The starting design was a 126-residue nanobody modelled against olivetolic acid cyclase from Cannabis sativa. It sat on a largely helical surface, with its long CDR3 reaching an adjoining loop and strand. All structures here were computed, and every gain or loss in binding is a prediction, not a measurement.

Target sequence: MAVKHLIILKFKDEITEAQKEEFFKTYVNLVNIIPAMKDVYWGKDVTQKNKEEGYTHIVEVTFESVETIQDYIIHPAHVGFGDVYRSFWEKLLIFDYTPRK

Starting nanobody: QVQLQESGGGLVQAGGSLRLSCAASGNGIILILMGWYRQAPGKERELVASILISGNTKYADSVKGRFTISRDNAKNTVYLQMNSLKPEDTAVYYCAALSYRLWLLHPLDLDENGYWGQGTQVTVSS

Predicted starting complex, target first:
């Protein structure tokens, strides 16, 4: 069963738009390096219905299973991304679900 | 829940060597970061060395070139090889670790958010 891995985030105030573009460009490129990652999308909150919560951006990744998420977590490219870029966010929300109709 | 168990401490003459080990046990938790802190009497606890699950390392300036951190990911075990020991290396050495979840939430501040061992005494005599 496919799993959707959602990352909803707020950047720290000092992070520039250029740095945010670098962040997402680098993250999206992980799909070319980490076999477990399928279909990466990201975007900004376009309706801002919950803007007081402070979250502004979302990333969506598809995995074939919960086990393949663990492969991604420990993959050197993902760990290296986190080591460089985890200082960019103020807070994260992560949600993993299996789509249903 | 993770439990950390240190071993390998003791008394050694200046210029000598010791190897510390720390084994982690617990259910299914990925330890992204493992490392060693030390605390001498009357001083604050300080980072000695840390190692990411990827193999990347960091060292305090005072130990660079003398100490080597390594880990065996299959055994969830971290090691500190301590060479050319000096009296100022005398301290209680603590094993520490961060899970993936905790690593995402905060930088490398293990004191507030990490798992800790009970400590092992290292004493370097002149």

Numbering is sequential along each chain, without an antibody scheme. The nanobody's Ile30 in CDR1 and Leu52, Ile53 and Ser54 in CDR2 lay along the target's stretch from Gln70 to Asp83. In CDR3, Tyr100, Trp103, Leu104 and His106 extended the interface toward the target's Arg86, Trp89 and Leu92. Each step substituted nanobody residues in the working design, the best one so far.

## Step 1: p.Tyr100Phe

Tyr100 packed against the target's Ile73 and His78 and hydrogen-bonded to the histidine. With phenylalanine there, predicted binding was greatly reduced, and no reliable pose emerged. Only the hydroxyl had been removed, which suggests that a polar tip on the ring mattered beside His78.

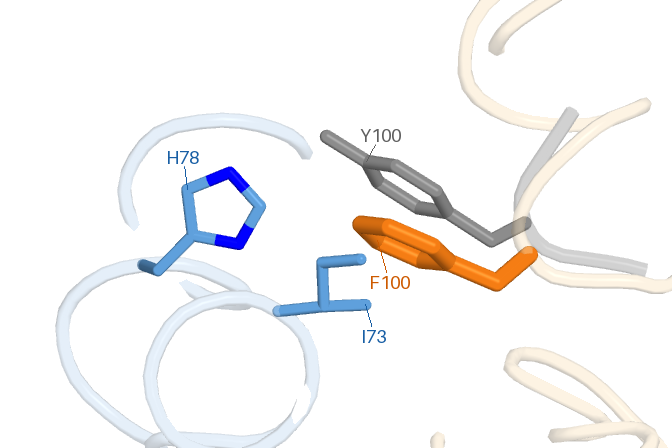
p.Tyr100Phe overlaid on the earlier pose by Ile73 and His78, with the old side chain gray, the new one orange and target residues blue. The close-ups each come from a single predicted structure, whose polar contacts are dashed; the discussion ignores those that don't recur across predictions.

## Step 2: p.Trp103Glu

Trp103 lay across the target's Val79, Gly82, Asp83 and Arg86, with a backbone hydrogen bond to Arg86. The glutamate variant underperformed badly in silico and could not be placed with confidence. Glycine leaves room on a helix surface for a broad ring, and glutamate probably left that space unfilled while bringing negative charge near Asp83.

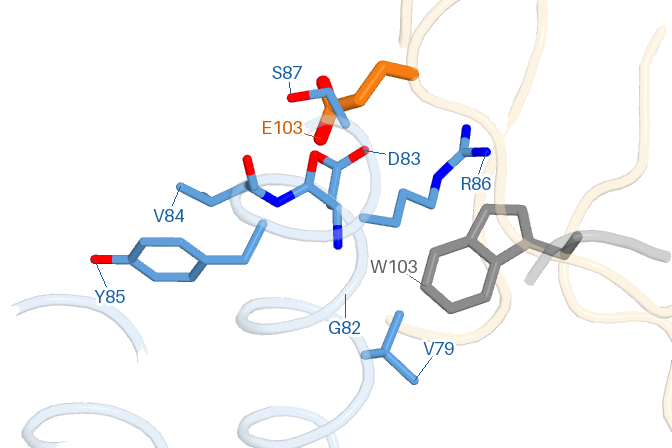
p.Trp103Glu overlaid on the earlier pose near target Val79, Gly82, Asp83 and Arg86.

## Step 3: p.Leu52Phe

Leu52 rested on the target's Val79 and Asp83. Phenylalanine sharply reduced predicted binding and left the pose uncertain. Both side chains are hydrophobic, so the larger, stiffer ring may simply have fitted poorly.

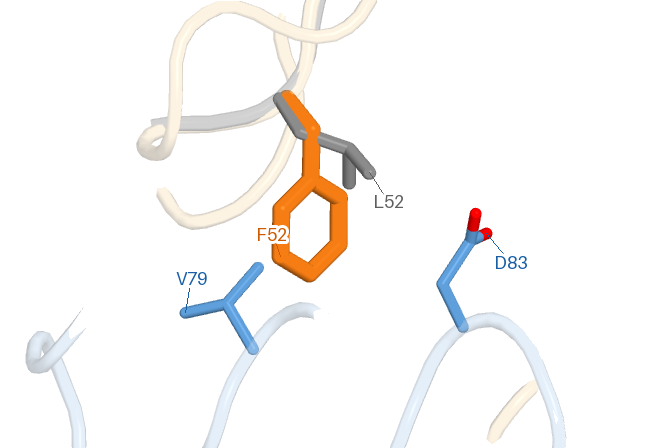
p.Leu52Phe overlaid on the earlier pose beside target Val79 and Asp83.

## Step 4: p.Trp103Gln and p.Leu108Asp

Trp103 covered the target from Val79 to Arg86, whereas Leu108 only grazed Arg86. Together the substitutions underperformed by a wide margin in silico, with no dependable pose. Losing the tryptophan ring was a plausible cause even with a neutral replacement, but the aspartate may have contributed.

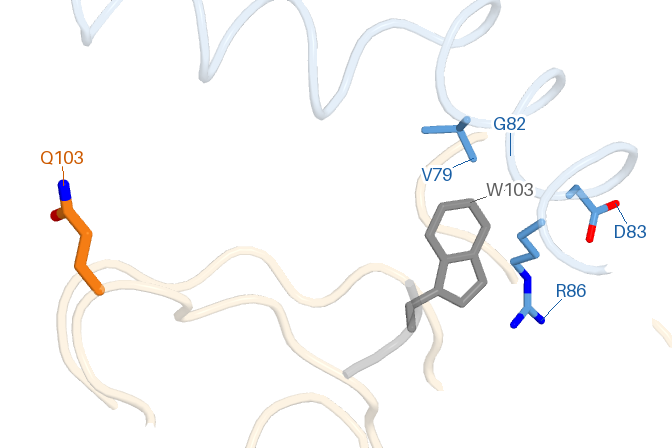
p.Trp103Gln overlaid on the earlier pose near target Val79, Gly82, Asp83 and Arg86.

## Step 5: p.Trp103Asp

Aspartate alone replaced the tryptophan over the target's Gly82 and its neighbors. Predicted binding was heavily reduced, and the complex was unresolved. As with glutamate, any attraction to the target's Arg86 apparently could not make up for the lost packing.

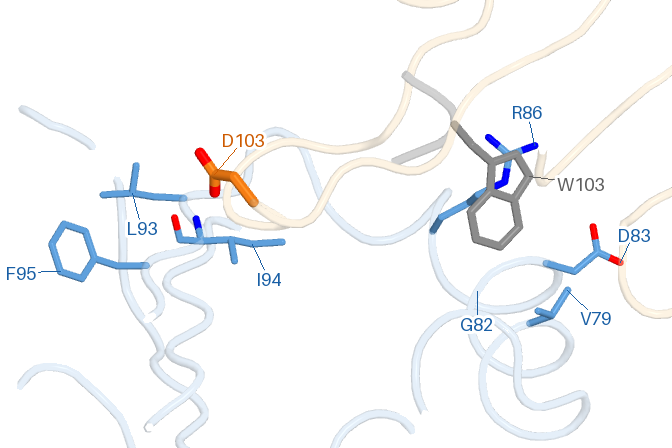
p.Trp103Asp overlaid on the earlier pose, with target residues including Val79, Gly82, Asp83 and Arg86.

## Step 6: p.Ile32Arg and p.Tyr100Met

Ile32 lightly brushed the target's Ile73 and Val79, while Tyr100 engaged Ile73 and His78. This pair greatly underperformed in silico and gave no trustworthy pose. Methionine lacks tyrosine's ring and hydroxyl, and arginine brings charge to a nonpolar patch, so either could have been responsible.

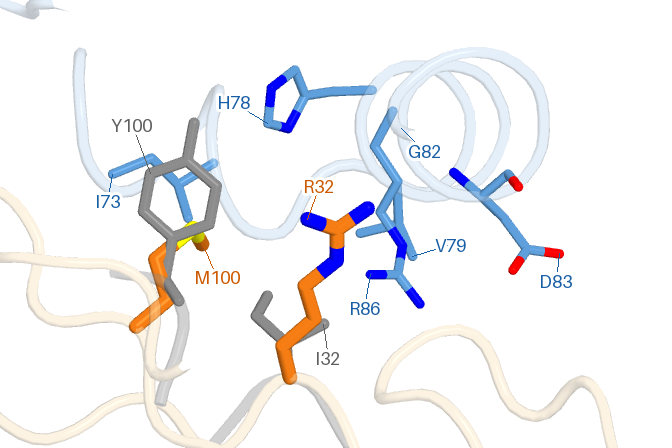
p.Ile32Arg and p.Tyr100Met overlaid on the earlier pose near target Ile73, His78 and Val79.

## Step 7: p.Asp111Glu

Asp111 in CDR3 had no consistent contact with the target. Lengthening it by one carbon reduced predicted binding, though less severely than the earlier substitutions had, and the pose became uncertain. The contacts did not explain this; an effect on loop shape was one possibility.

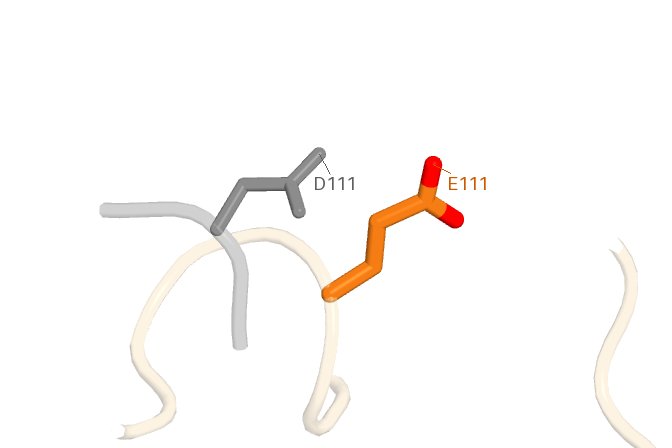
p.Asp111Glu, with no target residue close enough to draw.

## Step 8: p.Leu52Asp

Aspartate took the place of the leucine lying against the target's Val79 and Asp83. The result was a large reduction in predicted binding, without a credible pose. A carboxylate would be expected to suit neither the greasy valine nor the like-charged aspartate. Taken with step 3, this suggested a need for both nonpolar character and moderate size.

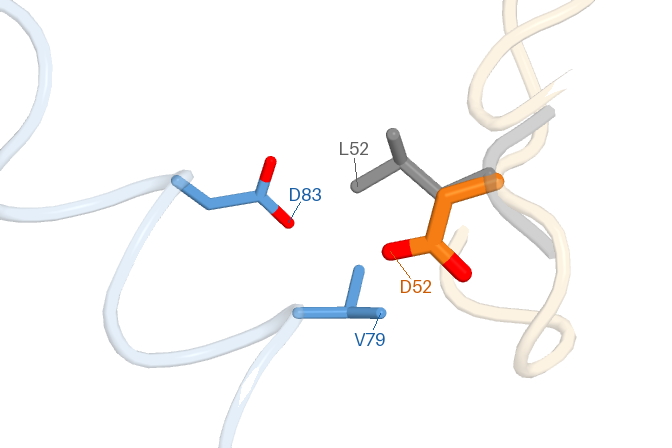
p.Leu52Asp beside target Val79 and Asp83.

## Step 9: p.Tyr100Ser and p.Leu104Phe

Tyr100 met the target's Ile73 and His78; Leu104 packed against Trp89 and Leu92 and made a backbone hydrogen bond to Trp89. In silico, the variant underperformed severely and found no convincing placement. Serine's hydroxyl probably could not reach as far as tyrosine's, although the added bulk at 104 could also have hurt.

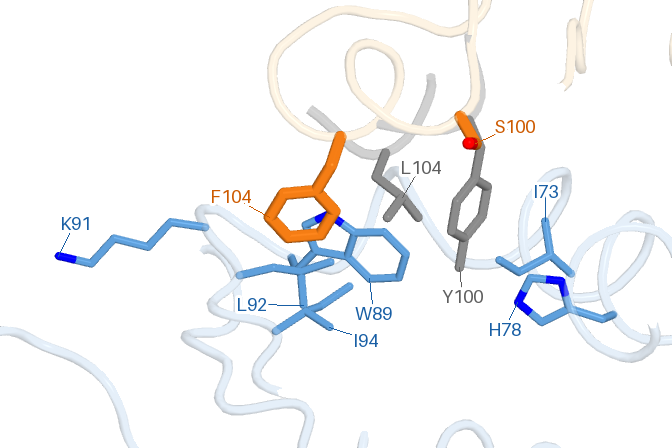
p.Tyr100Ser and p.Leu104Phe overlaid on the earlier pose near target Ile73, His78, Trp89 and Leu92.

## Step 10: p.Pro107Asp

Pro107 made only glancing contact with the target's Arg86. The aspartate variant outperformed the working design in silico and replaced it. Asp107 formed a salt bridge with Arg86, and the nanobody's Ile30 gained packing against the target's Ile73. Turning a marginal contact into a charge pair was the likely benefit.

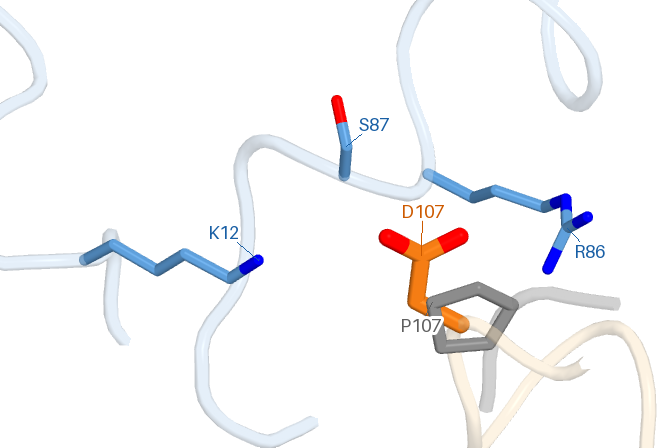
p.Pro107Asp with target Lys12, Arg86 and Ser87.

## Step 11: p.Ile53Tyr

Ile53 sat against the target's Ile74 and Val79. Predicted binding was essentially unchanged with tyrosine, so isoleucine stayed. The ring touched Ile74 but not Val79, and the nanobody's Ile30 lost its contact with the target's Ile73. The position seemed to accept extra bulk without profiting from it.

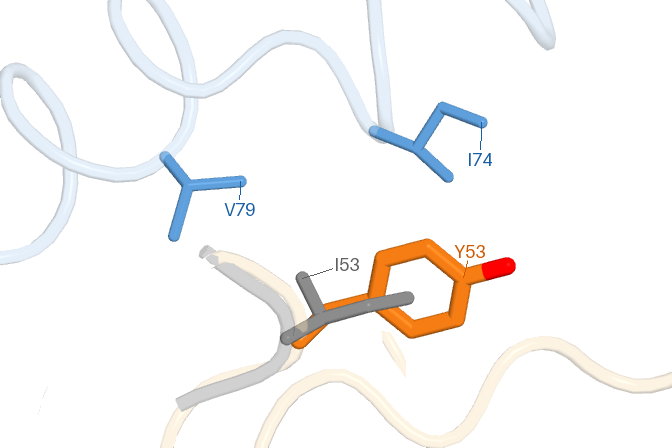
p.Ile53Tyr next to target Ile74 and Val79.

## Step 12: p.Ser54Phe

Ser54 nestled against the target's Pro76 and Val79. Predicted binding was drastically reduced by phenylalanine, and no firm pose remained. Despite the nonpolar neighbors, there was probably too little room for a ring this close to the helix.

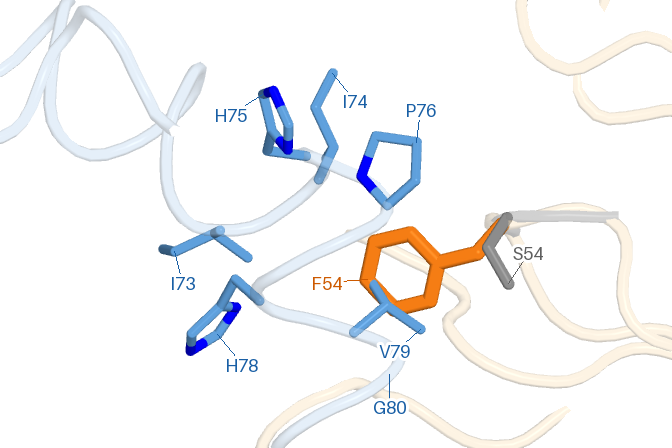
p.Ser54Phe overlaid on the earlier pose, with target residues including Pro76 and Val79.

## Step 13: p.Ile30Met and p.Trp103Asp

Ile30 contacted the target's Ile73 and Ile74, and Trp103 still spanned Val79 to Arg86. The combination strongly underperformed in silico, leaving the binding mode undefined. Aspartate at 103 had been very damaging alone in step 5, so little could be inferred about methionine at 30.

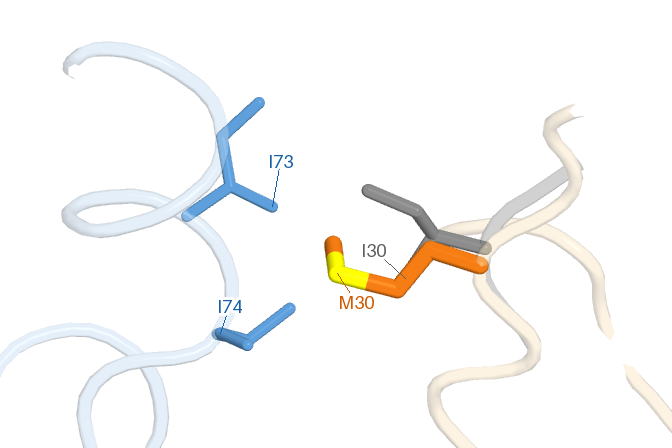
p.Ile30Met overlaid on the earlier pose beside target Ile73 and Ile74.

## Step 14: p.Tyr100Val

In the working design, Tyr100 still packed against the target's Ile73 and His78, though its hydrogen bond no longer appeared. Valine greatly reduced predicted binding, and the nanobody could not be positioned reliably. Such a short side chain probably could not span the two target residues.

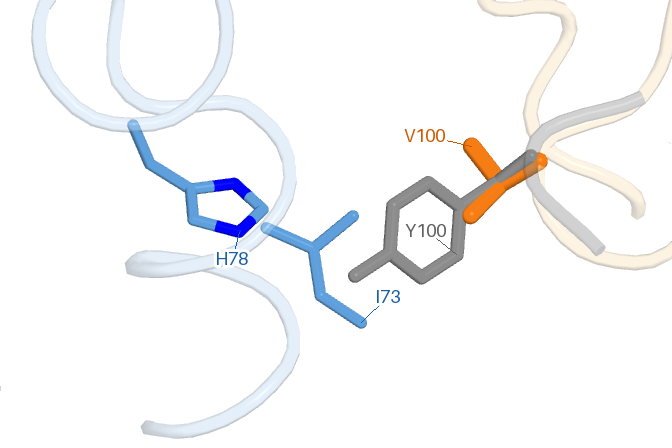
p.Tyr100Val overlaid on the earlier pose near target Ile73 and His78.

## Step 15: p.His106Pro and p.Asp109Gly

His106 made a backbone hydrogen bond to the target's Arg86, while Asp109 had no lasting target contact. Predicted binding was improved, and both substitutions were carried forward. Pro106 gave up that bond but packed against the target's Lys12, Trp89 and Glu90; Gly109 remained out of contact. The new packing may have helped, as may a reshaping of the loop by rigid proline and flexible glycine. Neither substitution was tested alone.

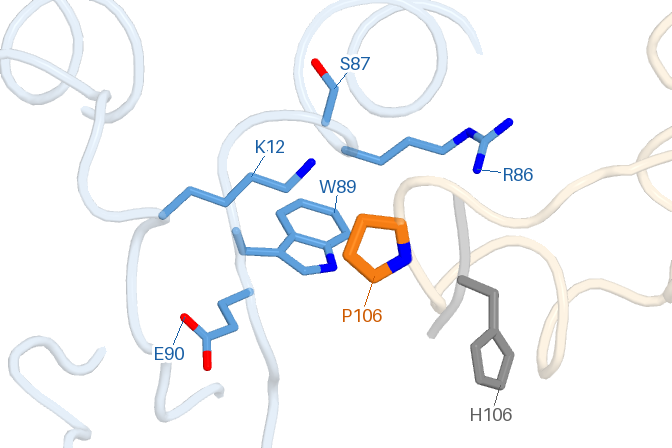
p.His106Pro with target Lys12, Arg86, Trp89 and Glu90.

## Step 16: p.Ile29Ala

Ile29 in CDR1 did not regularly touch the target. Trimming it to alanine left predicted binding about the same, and the substitution was not kept. Alanine made no steady contact either, consistent with a position outside the interface.

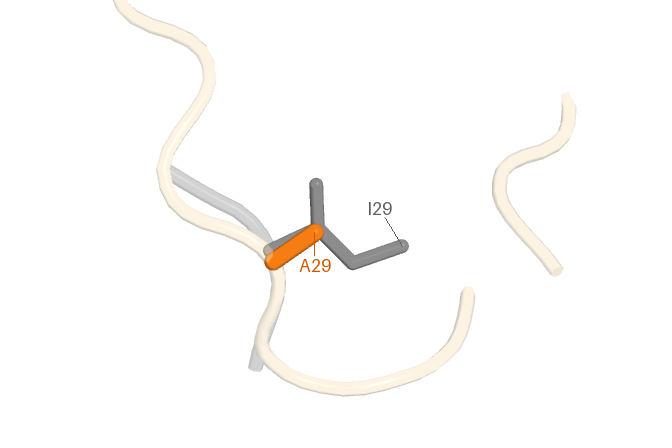
p.Ile29Ala, with no target residue within drawing range.

## Step 17: p.Tyr100Leu

Leucine replaced the tyrosine resting on the target's Ile73 and His78. It underperformed markedly in silico, with no well-supported pose. Since phenylalanine and valine had also caused large predicted losses, hydrophobicity alone seemed insufficient. Tyrosine's ring and polar tip probably worked together, even if the hydrogen bond was not always seen.

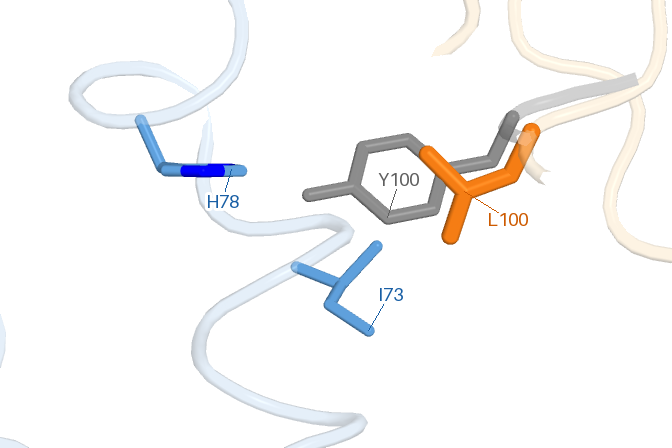
p.Tyr100Leu overlaid on the earlier pose near target Ile73 and His78.

## Step 18: p.Leu108Val

By this point Leu108 had no stable contact with the target. With valine, the nanobody outperformed the working design in silico, and the substitution was kept. Val108 made a backbone hydrogen bond to the target's Arg86. Because the main chain formed that bond, the smaller, branched side chain presumably helped by adjusting how the loop lay.

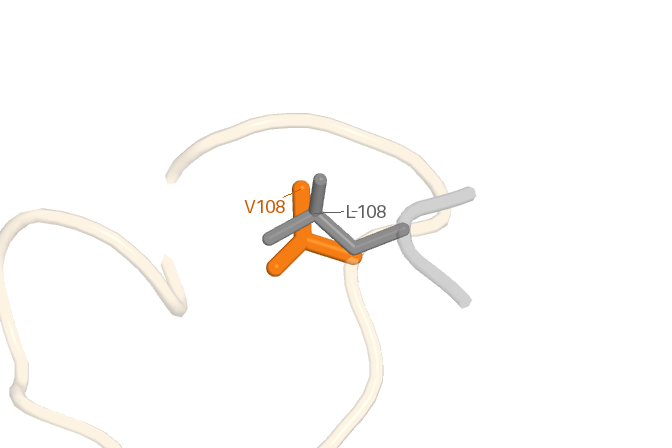
p.Leu108Val, shown without target residues because none was close enough to draw.

## The final design and what the target wants

The best design overall carried p.His106Pro, p.Pro107Asp, p.Leu108Val and p.Asp109Gly, and its predicted binding was greatly improved over the start.

Final nanobody: QVQLQESGGGLVQAGGSLRLSCAASGNGIILILMGWYRQAPGKERELVASILISGNTKYADSVKGRFTISRDNAKNTVYLQMNSLKPEDTAVYYCAALSYRLWLLPDVGLDENGYWGQGTQVTVSS

Its interface was modelled with confidence. The nanobody's Asp107 now formed its salt bridge with the target's Lys12, while the target's Arg86 hydrogen-bonded to the backbone at nanobody positions 103, 105 and 108.

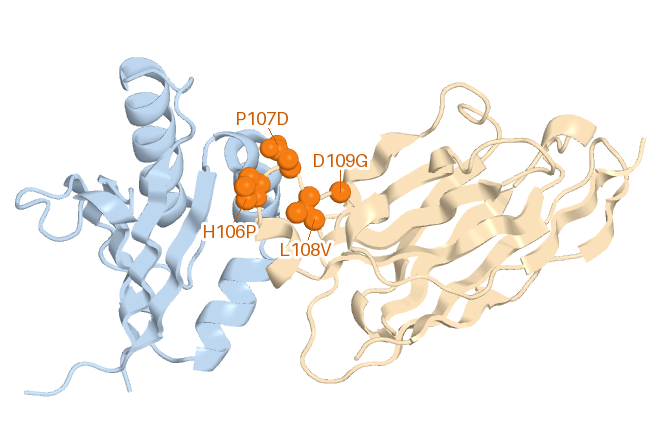
The whole final complex, with the target pale blue, the nanobody pale orange and side chains that differ from the start as orange spheres.

On the target's helical face, the predictions favored keeping the nanobody's tyrosine at 100 against Ile73 and His78, and its broad tryptophan at 103 over Val79 to Arg86. They also favored a medium aliphatic residue at 52 and a small one at 54, both beside the target's Val79. Position 53 accepted isoleucine or tyrosine. The nanobody's Ile30 and Leu104 supplied further hydrophobic contacts, but neither was varied alone.

The predicted gains all came from nanobody positions 106 to 109. There the models favored proline at 106 against the target's Trp89 and Glu90 (tested only with glycine at 109), an acid at 107 near the target's Lys12 and Arg86, and valine at 108, with the backbone presented to Arg86.

The predictions argued against replacing Tyr100, putting acids at 52 or 103 near the target's Asp83, or crowding 52 or 54 with phenylalanine. They also disfavored glutamate at 111, a reminder that a residue can matter without touching the target.